# Fitting a nanobody to a Streptomyces polyketide cyclase family protein

The surface this nanobody covers centres on a helix, flanked by strands and loops that mix hydrophobic patches with charged side chains. It belongs to a Streptomyces protein of the polyketide cyclase / dehydrase and lipid transport family.

Target sequence: MATFRFDTRVAQDPDRVWAVLTDVSMIPQWFPAVQEAHFDGTHRRLTTAEGTLKSLVVTKDDALRRFQYRFVEGMPQPIDFHLGTIDVLPDASGSRVVYSQEILPETLAPIVERAVGEGIAGIARYFAAHS

Starting nanobody: EVQLVESGGGVVQPGGSLRLSCAASGFTFSSYIMSWVRQAPGKGPEWVSAISKDGDRAYYADSVKGRFTISRDNSKNTLYLQMNSLRPEDTALYYCAKDSYSLTKIKYDISSQGTLVTVSS

Modelled complex:
Amino acid sequence: MATFRFDTRVAQDPDRVWAVLTDVSMIPQWFPAVQEAHFDGTHRRLTTAEGTLKSLVVTKDDALRRFQYRFVEGMPQPIDFHLGTIDVLPDASGSRVVYSQEILPETLAPIVERAVGEGIAGIARYFAAHS
Amino acid sequence: EVQLVESGGGVVQPGGSLRLSCAASGFTFSSYIMSWVRQAPGKGPEWVSAISKDGDRAYYADSVKGRFTISRDNSKNTLYLQMNSLRPEDTALYYCAKDSYSLTKIKYDISSQGTLVTVSS
């Protein structure tokens, strides 16, 4: 099992950060590889230059500020296990965002490593640019 | 222009070892996850291994895990594959690749001739 975890600190309070990161329509604002994003109540459909990803939202816990999802369509080969997690935590200077993913098989690990790394960097840039 | 030049292939008996090298130029080597991909005669490309940008994490196909070790030297723009306990099914043309991932495709930028590994008794 490959696992990736990155974090960043942002100046905004946790409720504001949580509202942005759980609004599926906002994903293109902070994740450059995503051109369009739509939510149907259970699934996210993310359009990229090279194809469409579909993920099932597994957890949206407003008390914990934990968002979890699983890819169900659009990965280049069958997934044995996948989980993406975004946590929004209080921090002395605003909020700490922790973004992690787990993946099997390992042939998918390079895709996931880049996605989590670009995702956390995009979150940092978005909140730095939006007070 | 991206250039990748593989070397170190050859003929070896089962249980033997080989070390492959890949010299990279035309891009910032340390900015990319690098992969080894192999192609056996009459088969499609098979991903073998990948290594993180700084070399701290390595990933392997189940068929080679525990036998092969990927490494990199960013100061020399060189990728390596140490292959131990070689088996006849490891016979293939081996390529290094700059990993050109998308969120939806596995893509290999294979622009080289590769290096041939033959494992025969």

Numbering runs sequentially along each chain, without an antibody scheme. At the start, binder I33, W47 and Y59 lie against the target helix, while the binder's long third loop reaches target E50 and its neighbours. All structures and effects on binding here are computed, not measured. Each candidate is made from, and compared with, the best design so far, called the parent sequence.

## 1. Y101F and L103Y

Does binding go down after Y101F and L103Y? No, it is predicted to stay about level, and the parent sequence stands.

Binder F101 keeps the tyrosine's contacts with target P110 and I111 and adds a backbone hydrogen bond to R114. Binder Y103 still touches target F31, but trades T48 and L53 for A33, R114, A115 and a hydrogen bond to E118. Packing against target E50 and E106 thins elsewhere, so gains and losses may cancel.

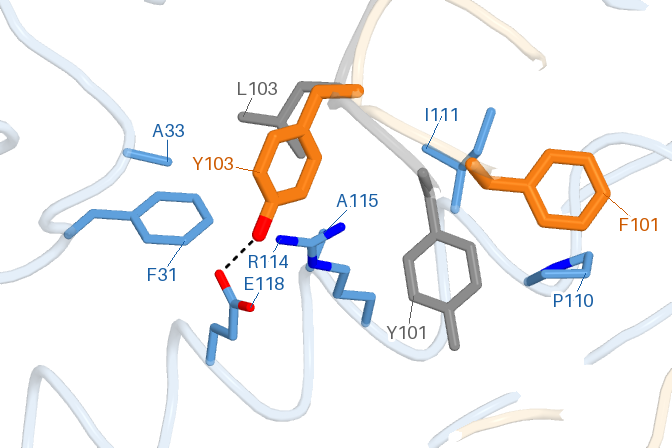
Y101F and L103Y, with old side chains in gray, new ones in orange, and target residues including F31, P110 and R114 in blue. In every panel, a dashed line is a polar contact in that particular model; a bond that most other predictions lack is treated as absent in the text.

## 2. Y59W and K107R

Is the candidate with Y59W and K107R likely to gain or lose affinity? A gain is predicted, and it becomes the parent sequence.

Binder W59 retains target F4, E106 and A109, gives up A2, and reaches P110 and E113. Its broader ring plausibly covers the helix better. Binder R107 keeps the salt bridge that lysine made with target E50. The replacements arrive together, so neither can take sole credit.

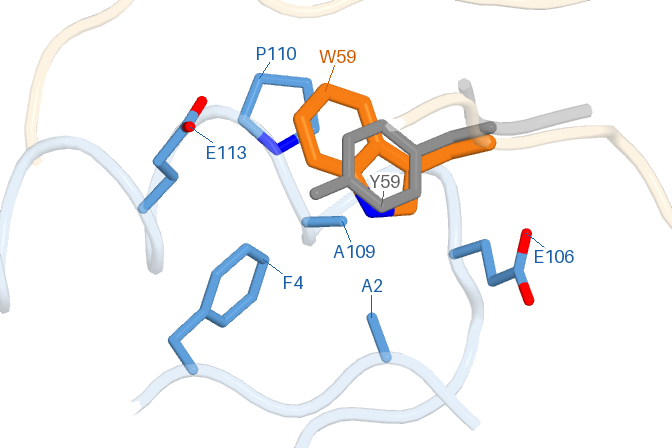
Y59W beside target A2, F4, E106, A109, P110 and E113.

## 3. Y101G

Is binding preserved with Y101G? It is preserved and greatly improved in the prediction, so glycine joins the parent sequence.

The tyrosine lay against target P110 and I111, with a backbone hydrogen bond to R114, whereas glycine only grazes R114. Elsewhere, binder R57 gains a salt bridge to target E113 and binder I33 meets the same glutamate, though some other contacts go. Removing the ring may let the loop bend differently and the whole binder settle better.

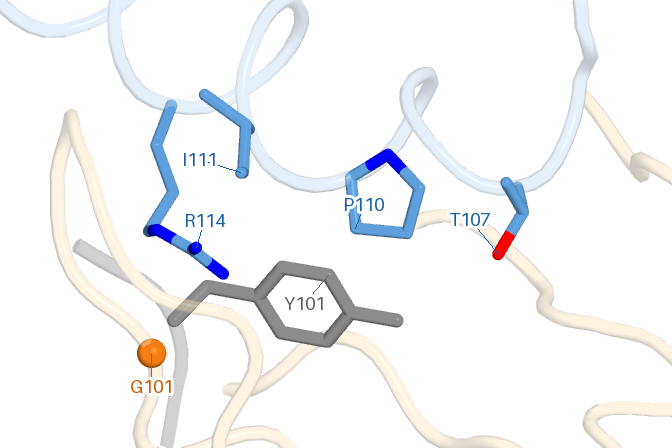
Y101G near target T107, P110, I111 and R114.

## 4. A50W and K105N

Briefly, what do A50W and K105N do to binding? They severely impair it in the prediction.

Binder A50 hardly reached target P110, while tryptophan rests against it and hydrogen bonds to the E106 backbone. Binder N105 replaces lysine's packing against target E50 with a hydrogen bond, and its backbone bonds to R114. However, binder W59 loses target E113 and binder I106 loses target P76. The new contacts may displace better ones, and either replacement could be responsible.

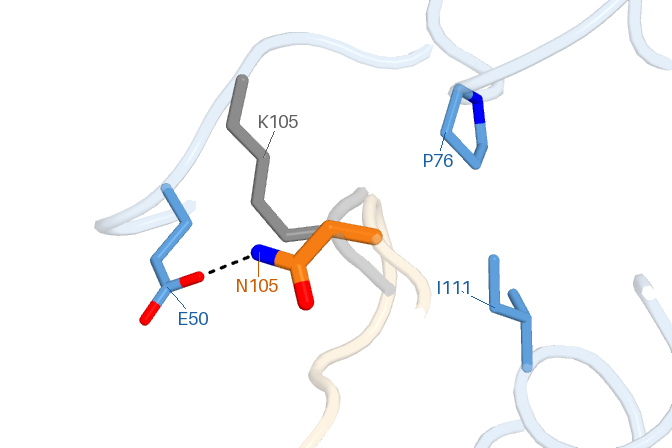
K105N with target E50, P76 and I111.

## 5. I106Q and R107T

Does binding fall after I106Q and R107T? Yes, predicted binding falls sharply.

Binder I106 sat against target P76 and Q77, which glutamine only brushes. Threonine at binder position 107 touches target I111 but cannot replace the salt bridge to E50. Giving up hydrophobic packing and a charge pair together probably explains the drop.

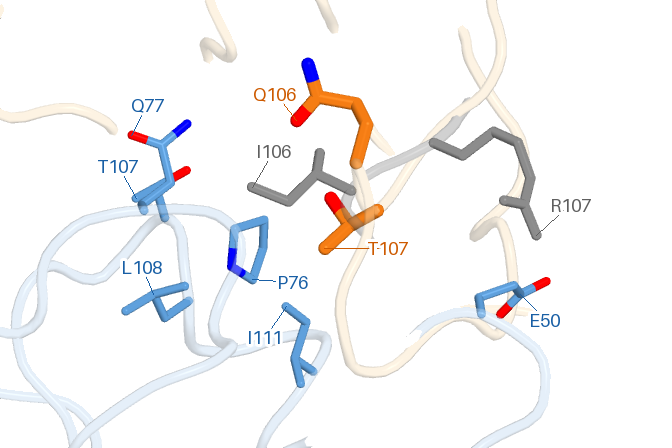
I106Q and R107T among target residues including E50, P76, Q77 and I111.

## 6. A50K and D99E

Should we expect A50K and D99E to raise or lower affinity? A large loss is predicted.

In the parent sequence, binder A50 sits at the edge of target P110, and binder D99 forms a salt bridge with target R114. The candidate cannot be placed reliably on the target, so there are no trustworthy new contacts to explain the result.

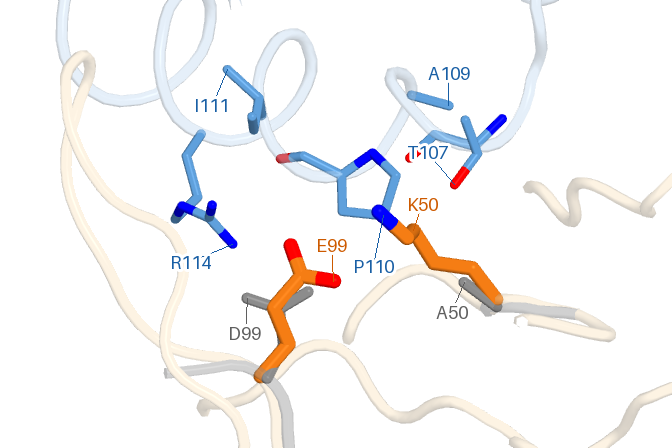
A50K and D99E, with the candidate laid onto the earlier design's pose near target P110, I111 and R114.

## 7. S102F

Does binding survive S102F intact? No, it is predicted to be much reduced.

Binder S102 hydrogen bonds to target E50 and, through its backbone, to R114. Phenylalanine exchanges those bonds for packing against target F31, A33, R114, A115 and E118. A small polar link between the target's loop and helix appears to be worth more than broad aromatic contact.

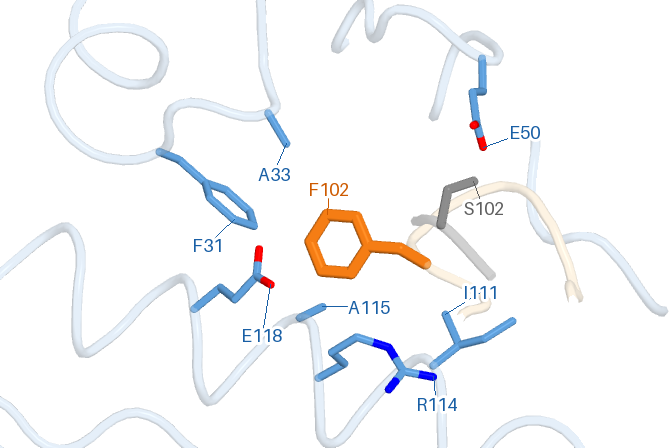
S102F amid target residues including F31, E50, R114 and E118.

## 8. D99S

In short, how does D99S affect binding? It badly weakens the modelled interaction.

The salt bridge from binder D99 to target R114 disappears, and serine scarcely reaches R114 or P110. Binder S102 also loses its backbone bond to that arginine, and binder R57 its bridge to target E113. The aspartate's charge may therefore help hold neighbouring contacts in place.

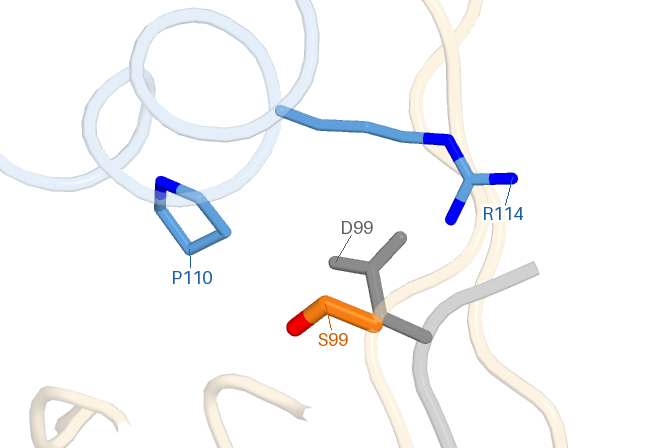
D99S beside target P110 and R114.

## 9. G101D

Is binding lower after G101D? Yes, it is predicted to be far lower.

Like glycine, the aspartate only skims target R114, forming no salt bridge despite the opposite charges. Binder S100 gains a backbone bond to that arginine, but binder L103 leaves target F31 and A33, and binder W59 leaves target A2. A side chain here seems to disturb how the loop sits.

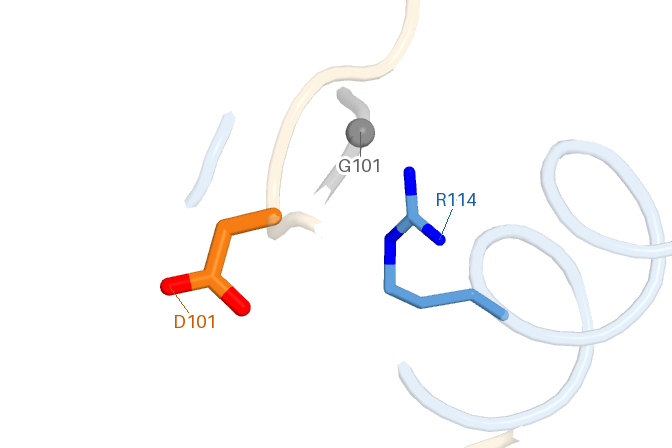
G101D near target R114, with the old binder laid onto the new pose.

## 10. I106V

Is I106V more likely to add affinity or cost it? It is expected to cost affinity.

Isoleucine at binder position 106 contacts target P76 and Q77, while valine touches target I111 instead. Both are branched and hydrophobic, so the loss suggests that isoleucine's extra carbon matters for reaching the target loop.

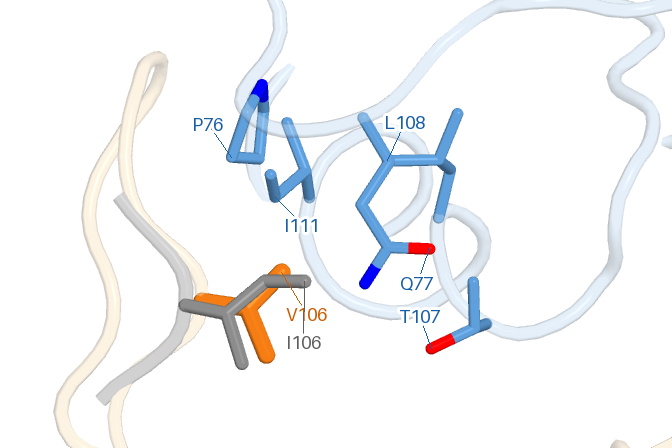
I106V with target P76, Q77, T107, L108 and I111.

## 11. D99G

Is binding maintained with D99G? No, computed binding is greatly reduced.

Glycine forfeits the salt bridge to target R114 and makes no lasting contact of its own. Binder S100 picks up target P110, but binder S102 again loses its bond to target R114, and binder R57 its bridge to target E113. The echo of D99S strengthens the case for an acidic residue here.

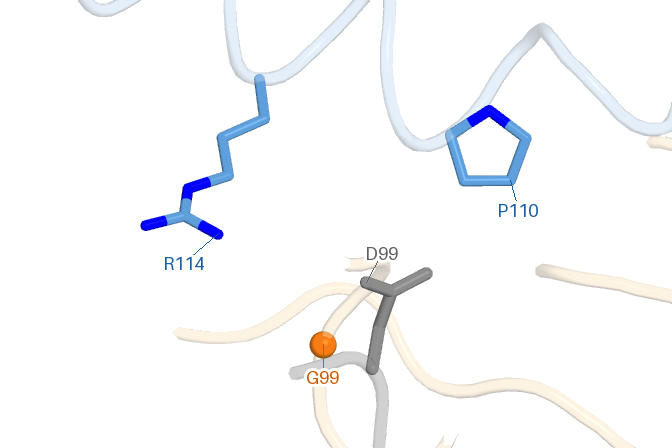
D99G next to target P110 and R114.

## 12. G101K

What is the short verdict on G101K? It strongly impairs predicted binding.

Lysine, like glycine, makes only glancing contact with target R114, and binder W59 merely swaps target A2 for P110. These contacts do not explain so large a loss. Charge repulsion alone is an unconvincing reason, since aspartate also fares poorly here.

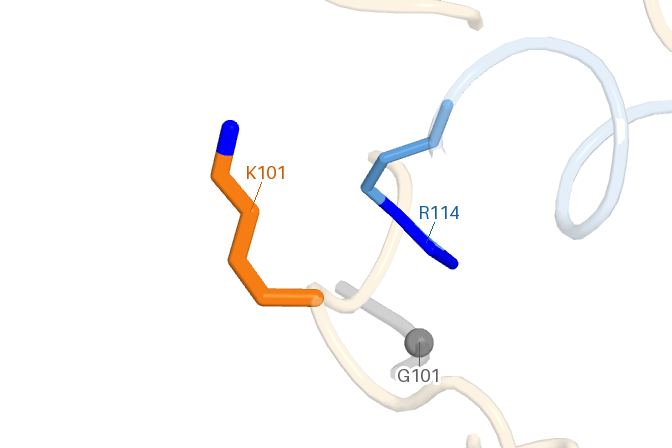
G101K alongside target R114.

## 13. G101F

Does G101F bring binding down? Yes, the prediction shows a steep decline.

Phenylalanine touches much more than glycine did, lying against target R114, A115 and E118. Yet binder R57 loses its salt bridge to target E113, and binder S102 its backbone bond to target R114. With acidic, basic and aromatic residues all trailing glycine, the loop may need a backbone shape or close fit that only glycine readily allows.

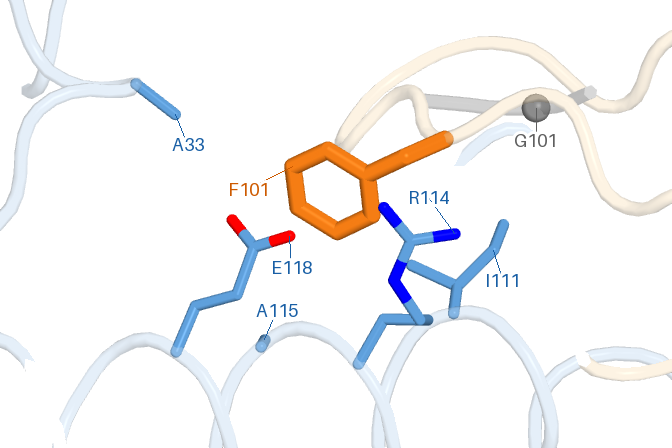
G101F with target A33, I111, R114, A115 and E118.

## 14. W59Y and R107K

Would W59Y and R107K together gain or lose affinity? They are predicted to lose a great deal.

Both restore starting residues. Binder Y59 keeps target A2, F4 and A109 but misses E106 and E113, which tryptophan reached. Binder K107 finds no stable partner, where arginine bridged to target E50. The tryptophan and arginine pair thus seems to matter with binder G101 in place too, though their shares remain unresolved.

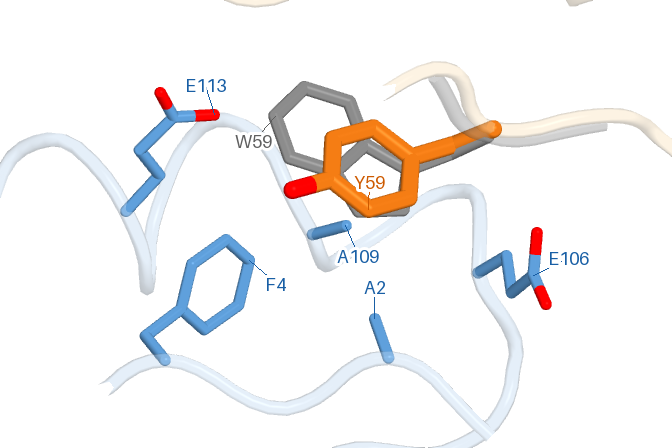
W59Y against target A2, F4, E106, A109 and E113.

## 15. R107I

Does binding hold up under R107I? No, it is modelled as far weaker.

Isoleucine cannot form arginine's salt bridge with target E50 and makes no consistent contact in its place. Binder L103 also slips off target A33. Because this replacement comes alone, it points more directly to the value of a long, positive side chain here.

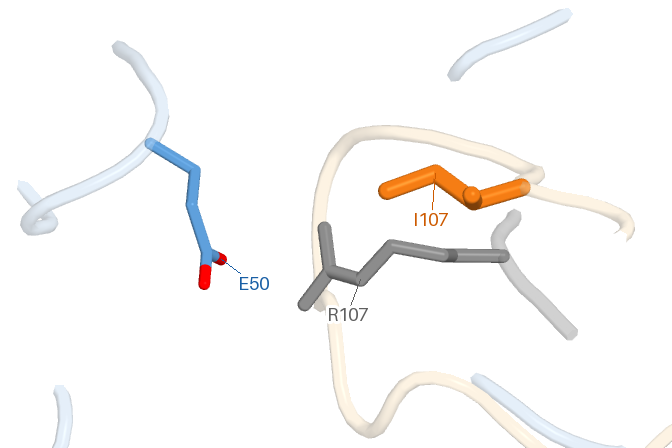
R107I near target E50.

## 16. T104F and R107K

What do T104F and R107K mean for binding? They are predicted to impair it.

Binder T104 hydrogen bonds to the backbone of target E50 and nestles against G51 and L53. Phenylalanine, which has no hydroxyl, loses that bond and touches target T48 and L53. Binder K107 once more fails to keep the bridge to target E50, so either replacement could account for the loss.

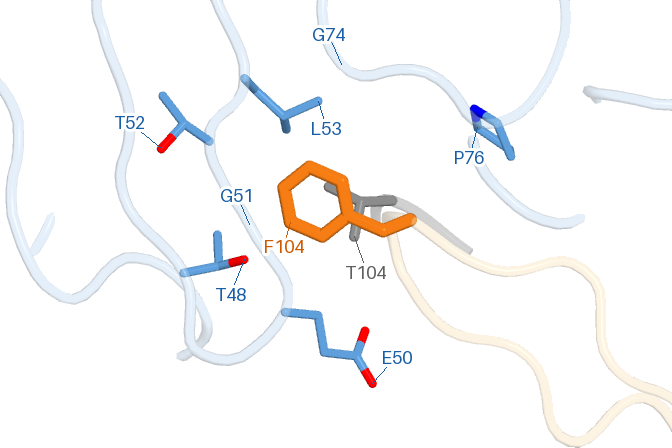
T104F among target residues including T48, E50, G51 and L53.

## 17. W59R

Does binding drop with W59R? Yes, computed binding drops a long way.

Arginine retains target F4 and A109 but loses A2, E106 and E113, and forms no salt bridge with either glutamate. Binder I33 and W47 also lose contacts along the target helix. Although this patch is acidic, it appears to favor a broad, flat ring over a complementary charge at this position.

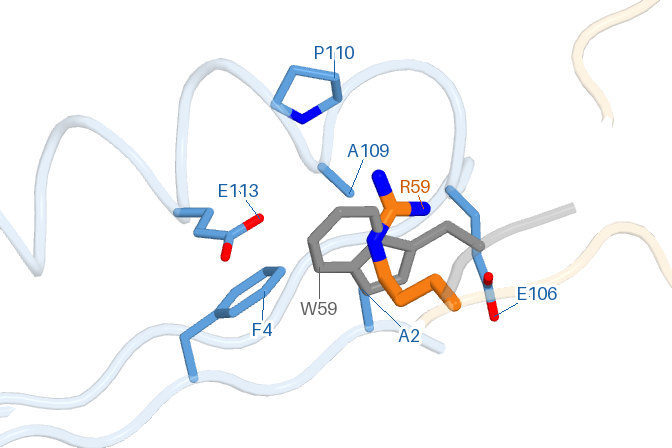
W59R with target A2, F4, E106, A109, P110 and E113.

## What this target wants from a binder

The best design is candidate 3, which carries Y59W, Y101G and K107R. Its interface is modelled with confidence, and it is predicted to bind far better than the starting nanobody.

Final sequence: EVQLVESGGGVVQPGGSLRLSCAASGFTFSSYIMSWVRQAPGKGPEWVSAISKDGDRAWYADSVKGRFTISRDNSKNTLYLQMNSLRPEDTALYYCAKDSGSLTKIRYDISSQGTLVTVSS

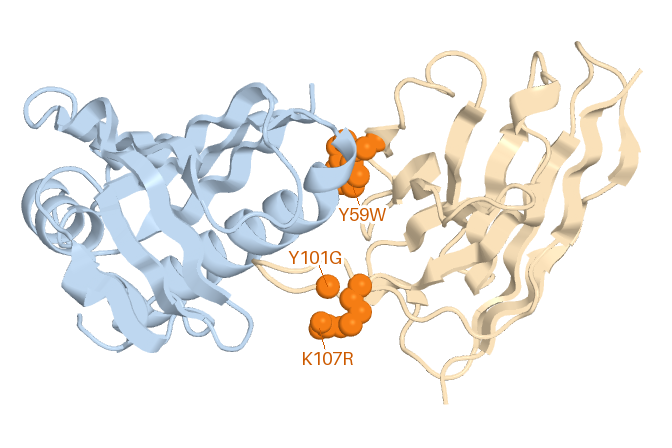
The whole final complex, with the target in pale blue, the binder in pale orange, and side chains that differ from the start as orange spheres.

Along the target helix, the predictions favor broad packing bordered by salt bridges. Binder W59 spans the helix and the target's first strand, supported by binder I33 and W47. Binder K65, R57 and D99 pair with target E106, E113 and R114 respectively. Of these charged binder residues only D99 is tested, and removing its charge is very costly.

Around target E50, the predictions favor small polar residues at binder positions 102 and 104 and arginine at 107, though threonine at 104 is never tested alone. Hydrophobic side chains complete the fit, with binder L103 against target F31, A33 and A115, and binder I106 reaching target P76 and Q77. Binder position 101 does best as glycine.

The predictions argue against charged or aromatic side chains at binder position 101, a bulky ring at 102, a shorter residue at 106, and trading the ring at 59 for a positive charge. Above all, they disfavor extra packing that comes at the expense of the polar links to target E50, E113 and R114.